Researcher: The target is the pilus assembly protein PilZ from Clostridia, possibly just one domain of it: MLDLKKYFTIAEKIQMDYINKRGCLQEFTSQVIEIHDNEMMDILIPIYKNENVYLEQNAIVKLVVQKEGAVYEFKALLHEKLFGVIPLLRLKVFPDINKIQRRDYYRLKLMKDAEIRLVEDLKTRKYGEVLKGNLHDISAGGLLFSSNKQLEKDAMLEFKLDLNGKKLIIFGIIVRRTLAANSKTQYHYGVKYDRMSEFERNEINRYIFEEQRRLIKKGLI

The starting design is a 94-residue minibinder: DDDDDDGGADSPEEREFQRELPIMARPLRAFQERRQDFFDRKRDFDYDDDDEEEDEEREEIDEQDEQVQERFQRFIRRHPRLLRRYLRRLRRRR

Predicted starting complex, target first:
Amino acid sequence: MLDLKKYFTIAEKIQMDYINKRGCLQEFTSQVIEIHDNEMMDILIPIYKNENVYLEQNAIVKLVVQKEGAVYEFKALLHEKLFGVIPLLRLKVFPDINKIQRRDYYRLKLMKDAEIRLVEDLKTRKYGEVLKGNLHDISAGGLLFSSNKQLEKDAMLEFKLDLNGKKLIIFGIIVRRTLAANSKTQYHYGVKYDRMSEFERNEINRYIFEEQRRLIKKGLI
Amino acid sequence: DDDDDDGGADSPEEREFQRELPIMARPLRAFQERRQDFFDRKRDFDYDDDDEEEDEEREEIDEQDEQVQERFQRFIRRHPRLLRRYLRRLRRRR
């Protein structure tokens, strides 16, 4: 019998994931209202765009909670929707627990040159100037690079990366620009990947894993 | 303060609890929407933790969330029997 009080605390925020009728994964925030003895738990009905989230009868949801640097995932059955003075979902939580090491996206710090090209119109393959940049970190979701070129937020860029001899062309959108410390002309750009294929994501993850192991072997981390 | 059940929702304490519960829950629901908007933006951009502006926004949201959570938690913890009675009385169709 699963003891929910080992993992959940009343009023604790949790994440509820749901795959809707269209097969789309939706991730919502909720809070624990009460924990019952029979593996039952009440949570607030999540709100999205000012409306209670709709769940089908007998929906299966995933509950995600962070504890002590790890992420715990539970599957739960929607047992009942309760509409009193506050709207609640009463869930039956399944005993299978998936423990995942807590993830901040691991960021590999590096000093690596990259060839960068402004994308003016991807559909017509119209490209702007080519510039050199220096990568400061890379992760599965994005990268940080520096350049003395002033680029605008939301600009799309093409990156030609060489990851241990494997050459990739990836796209990203600038989401942040900051001035480098003690510089008037060096900008740091945060970039979120765009149009990333599974192959490209896997190659980046492989590179990060290989470099992390190499650094551990050298005692640098 | 173990006030045994006197039937229904007729005690002054119970009436006050039922009146206050939605008031105390309203900030939680407001933060659910704001947190969902933050997570939607973060998921769409999917970038690293070294962004000080994003880290600062996250810390502010977390701080406000903790205050709202603590306030609600104290309210619930003051009234555990009333909460249990309220939840038991919610209609359950077979």

How does it sit on the target?

Modeller: It has no reliable placement. All structures and changes in binding here come from computation, not measurement.

Researcher: With that as the parent sequence, does the binder mutant Leu28Phe/Asp44Glu hold the target more tightly?

Modeller: Seemingly not; its predicted grip stays similar, so neither edit is kept. In helix 1, Phe28 lies against target Ser30, Gln31 and Leu44, while Glu44 finds no lasting partner.

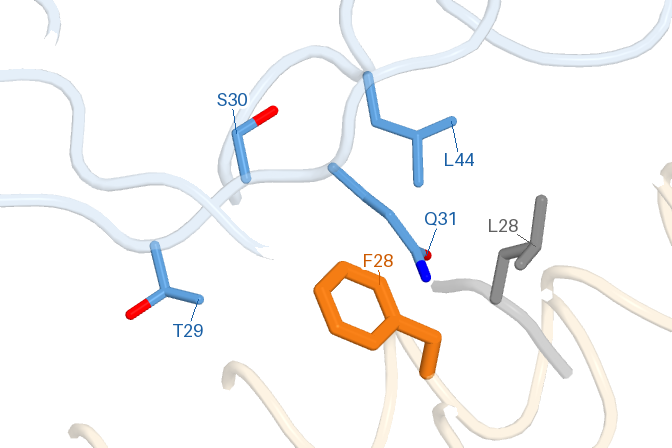
Leu28Phe, with the old side chain gray, the new one orange, and target Thr29, Ser30, Gln31 and Leu44 blue. Each close-up shows one of several predicted models, with close polar atoms joined by dashes; the description keeps to bonds found in a majority of the models.

Researcher: Would Asp49Ser give a firmer hold?

Modeller: No, the modelled hold is about as firm as before, and the edit is dropped. It removes a loop charge, but the binder's placement remains uncertain.

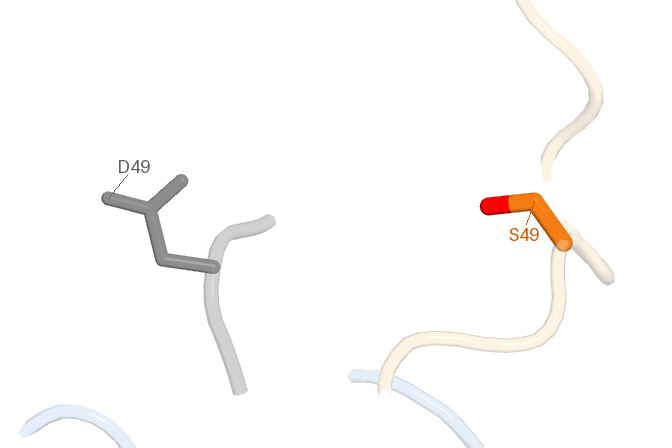
Asp49Ser, with the old binder overlaid on the new pose and no target residue nearby.

Researcher: Does Leu90Val bind more tightly or more loosely than the parent sequence?

Modeller: Neither; it is predicted to bind about as well, so Leu90 stays. Shortening this helix 2 side chain leaves the pose unresolved.

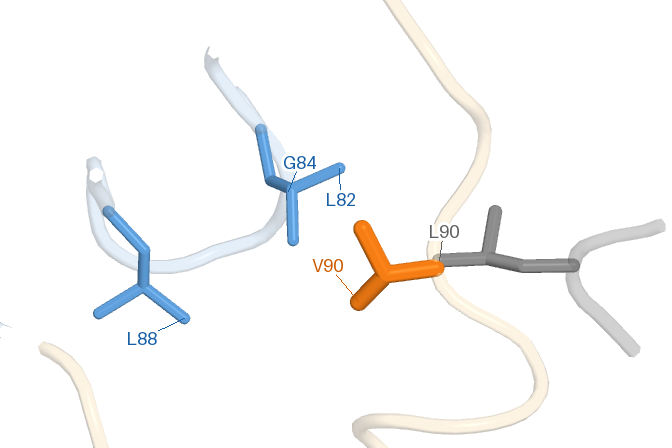
Leu90Val with target Leu82, Gly84 and Leu88.

Researcher: What is the expected outcome of Ala25Phe/Tyr47Phe?

Modeller: Probably improved binding, and both edits enter the parent sequence. Phe25 in helix 1 rests against target Leu44, Ile86 and Pro87, while loop residue Phe47 has no consistent contact. A ring covering that hydrophobic patch is a plausible cause, though the edits are not separated.

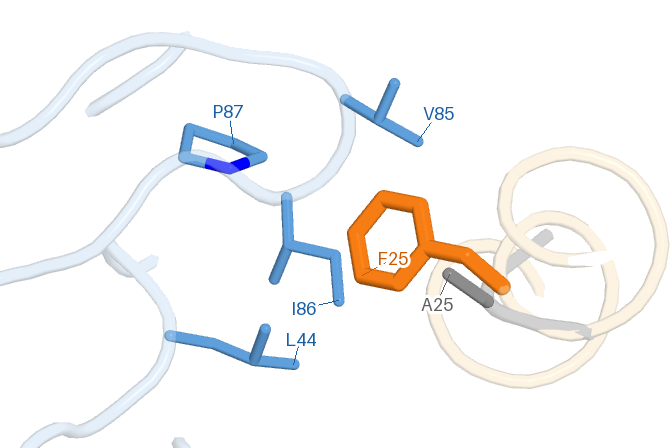
Ala25Phe with target Leu44, Val85, Ile86 and Pro87.

Researcher: Is binding increased, decreased or unchanged by Pro80Arg?

Modeller: Increased, in the prediction, and the edit is kept. Pro80 has no stable partner, whereas Arg80 forms a salt bridge with target Glu34. Removing proline may also steady helix 2. The binder repositions, with Phe25 trading target Pro87 for Ile33 and Arg29 picking up that proline.

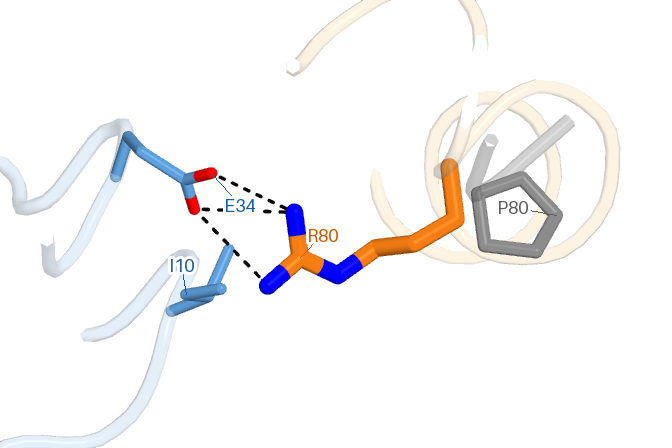
Pro80Arg with target Ile10 and Glu34.

Researcher: Does the Arg35Phe mutant hold on more tightly?

Modeller: Seemingly not; its predicted grip loosens greatly, so Arg35 stays. This helix 1 arginine sits near the like charge of target Lys13, but the ring replacing it finds no partner. The pose moves, and binder Leu28 and Gln32 lose target Leu44, which may outweigh any relief from repulsion.

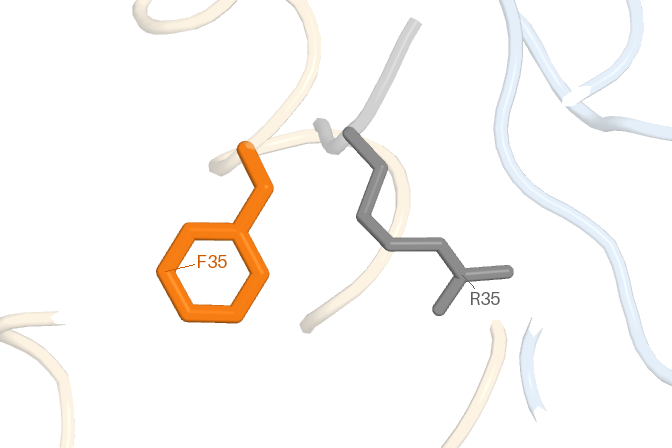
Arg35Phe, with no target residue close enough to draw.

Researcher: Would Arg29Ala/Leu87Gln make the hold firmer?

Modeller: No, far less firm in the model, and both are discarded. Arg29 lies along target Leu44, Ile47 and Pro87, hydrogen-bonding to target Asn52 and the Ile45 backbone. Leu87 touches target Glu34, and its backbone bonds to target Arg90. The mutant has no dependable pose, and either edit could be responsible.

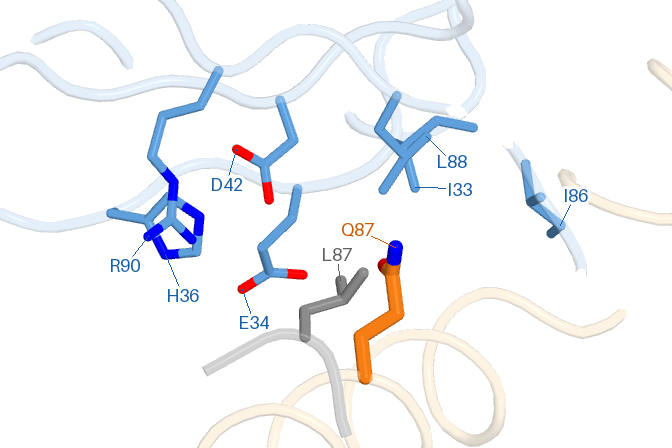
Leu87Gln with target residues including Ile33, Glu34 and Arg90.

Researcher: Is Leu28Ile tighter or looser than the parent sequence?

Modeller: Neither; computed binding is similar, and Leu28 remains. Leucine nestles against target Leu44, while isoleucine only grazes it and target Gln31. Contacts gained elsewhere may offset those lost.

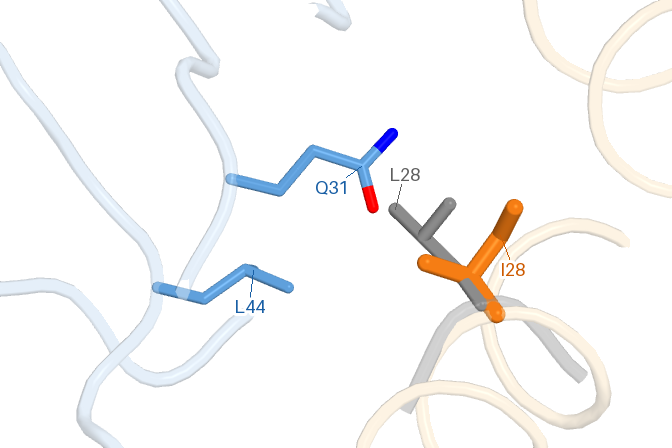
Leu28Ile with target Gln31 and Leu44.

Researcher: What should we expect from Phe47Trp/Gln69Asn?

Modeller: Diminished binding is predicted, so neither is kept. Neither ring at 47 engages the target, and Asn69 retains Gln69's hydrogen bond to target Gln31. The binder shifts, however, separating Phe25 from target Ile33 and Leu28 from target Leu44. That lost packing may explain the decline.

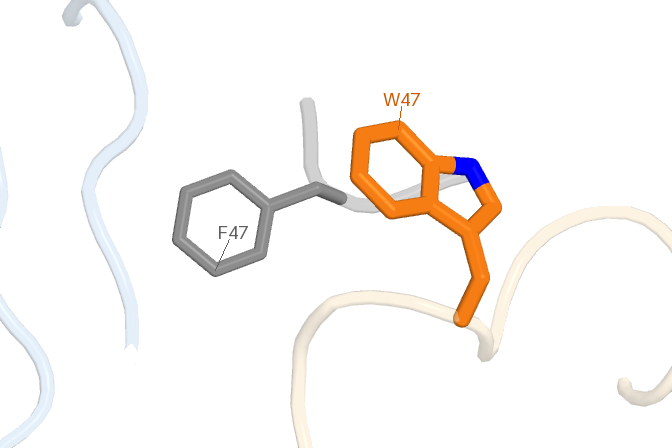
Phe47Trp, with no target residue close enough to draw.

Researcher: How would you classify the effect of Phe47Leu/Phe72Tyr?

Modeller: Predicted binding is increased, and both join the parent sequence. Position 47 still lacks a steady partner. In helix 2, Tyr72 keeps phenylalanine's packing with target Ala11 and Ile33, exchanges target Gln31 for Ile10, and hydrogen-bonds to the target Ile33 backbone. In the adjusted pose, binder Arg35 bonds to target Thr29, Gln31 and the Ser30 backbone. The added hydroxyl may anchor the ring, but its effect is not isolated.

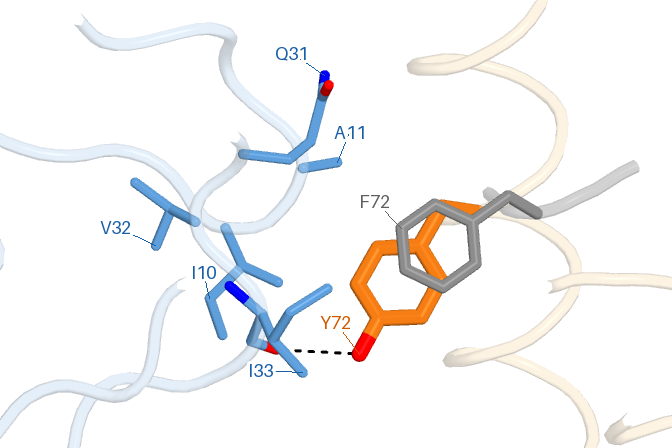
Phe72Tyr with target Ile10, Ala11, Gln31, Val32 and Ile33.

Researcher: Does Arg35Phe/Arg93Ala grip more tightly?

Modeller: Seemingly not; the modelled grip is far looser, and both are dropped. Phe35 still lies against target Lys13 and Thr29, but its ring cannot supply arginine's hydrogen bonds. Binder Arg29 also loses its bond to target Ile45 as the pose changes. Position 93 has no lasting contact either way.

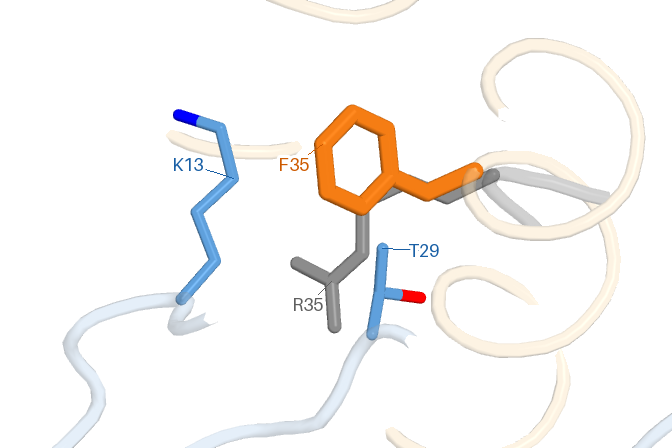
Arg35Phe with target Lys13 and Thr29.

Researcher: With Arg35Leu/Tyr72Phe, would the binder hold more firmly?

Modeller: No, much less firmly by prediction, so the parent sequence stands. Leu35 merely brushes target Thr29, and Phe72 retains only its packing with target Ile33. Both positions lose their hydrogen bonds, so both may contribute.

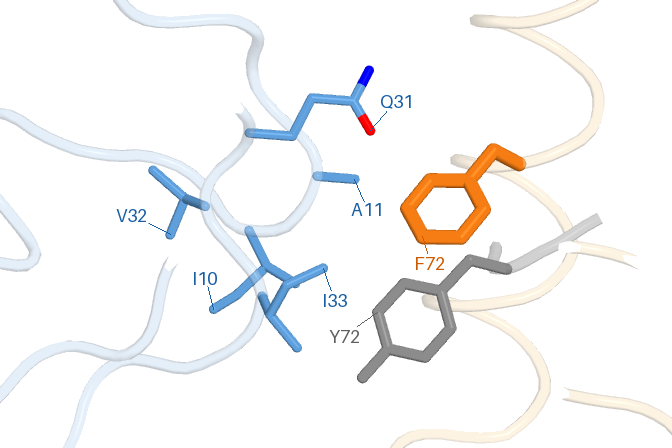
Tyr72Phe with target Ile10, Ala11, Gln31, Val32 and Ile33.

Researcher: Does Leu47Tyr/Asp48Gly tighten or loosen binding?

Modeller: Neither; it is expected to bind about as well and is not carried forward. The pose alters and the previously unengaged position 47 reaches target Arg107, Gly142 and Leu143, while 48 stays free. Extra contact outside the main site brings no evident benefit here.

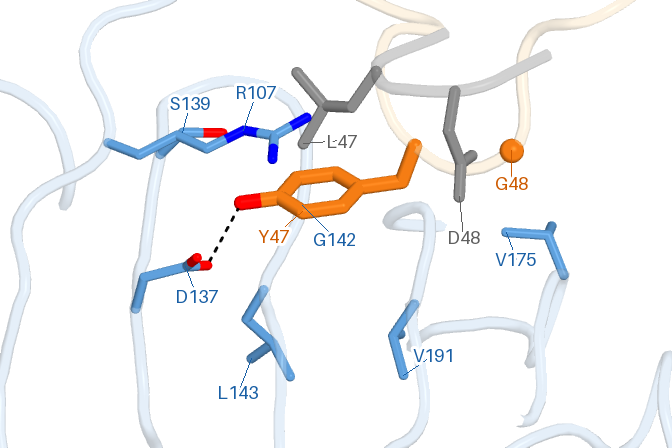
Leu47Tyr/Asp48Gly with target residues including Arg107, Gly142 and Leu143.

Researcher: What is expected of Arg35Phe alone in this parent sequence?

Modeller: Probably diminished binding, so arginine stays. Packing with target Lys13 and Thr29 survives, but the hydrogen bonds go, and binder Asp65 stops packing against that lysine. This single edit suggests that bulk cannot replace arginine's polar chemistry. Since arginine is also favored in the earlier pose without those bonds, it may help position the helix too.

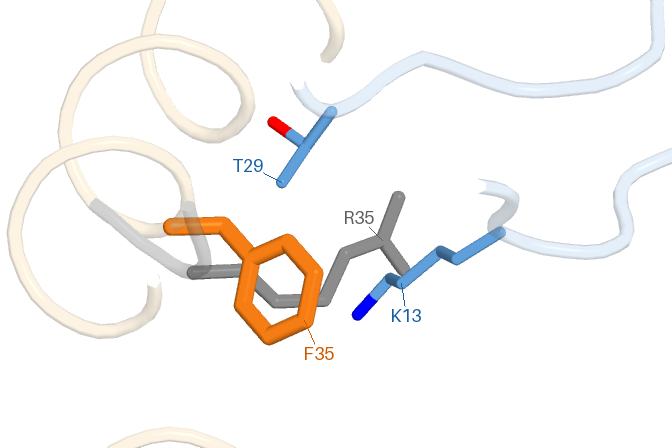
Arg35Phe beside target Lys13 and Thr29.

Researcher: Is binding increased, decreased or unchanged with Tyr86Val/Leu90Phe?

Modeller: Decreased, as computed, and neither is retained. Tyr86 reaches target Ile86, which the shorter valine does not, while either residue at 90 meets target Leu82. Uncovering that isoleucine could be the cost, though the bulkier Phe90 or the accompanying change of pose could also matter.

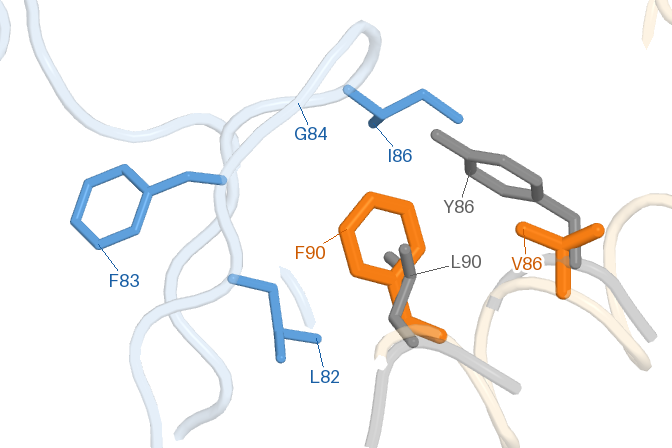
Tyr86Val/Leu90Phe with target Leu82, Phe83, Gly84 and Ile86.

Researcher: Would Phe39Leu/Arg80Leu hold the target more firmly?

Modeller: No, the predicted hold is far weaker, and both are rejected. Phe39 covers target Glu27 and Thr29, whereas Leu39 meets target Phe28 and Thr29. Leu80 scarcely reaches target Glu34 and cannot form the salt bridge. Losing that charge pair probably hurts, but its share is not separable from the lost ring's.

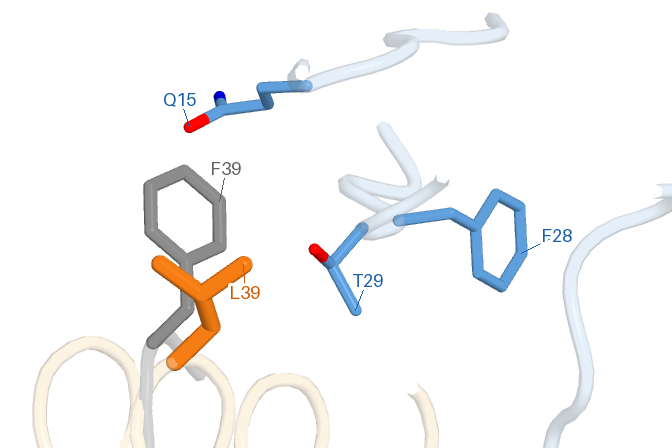
Phe39Leu with target Gln15, Phe28 and Thr29.

Researcher: Which design is best overall?

Modeller: The one carrying Ala25Phe/Tyr47Leu/Phe72Tyr/Pro80Arg, which has a confidently modelled interface and far better predicted binding than the start: DDDDDDGGADSPEEREFQRELPIMFRPLRAFQERRQDFFDRKRDFDLDDDDEEEDEEREEIDEQDEQVQERYQRFIRRHRRLLRRYLRRLRRRR

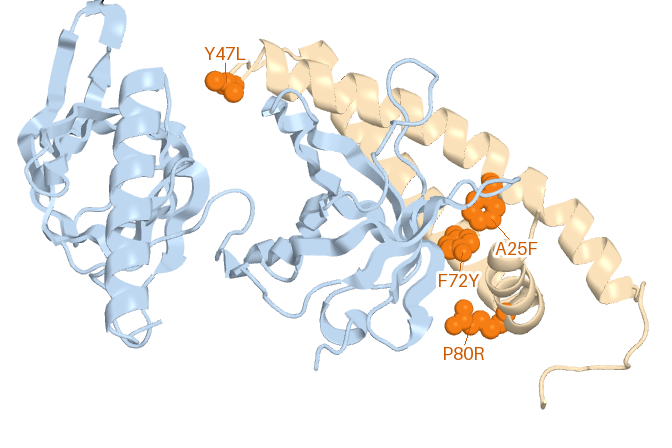
The whole final complex, with the target pale blue, the binder pale orange and side chains differing from the start as orange spheres.

Researcher: What does this target want from a binder?

Modeller: The predictions favor two helices that combine hydrophobic packing with hydrogen bonds to the target's backbone. In helix 1, they favor an aromatic at 25 against target Ile33 and Ile86, arginine at 29 reaching target Ile45 and Asn52, arginine at 35 along target Thr29 to Gln31, and phenylalanine at 39. In helix 2, they favor tyrosine at 72 by target Ile33, arginine at 80 opposite target Glu34, and large side chains at 86 and 87 for hydrophobic packing. Single edits support Arg35 and Arg80; the rest is inferred from paired edits.

They argue against replacing those arginines with nonpolar residues or shrinking the contacting rings, and show no clear reward for extending loop position 47 toward the target.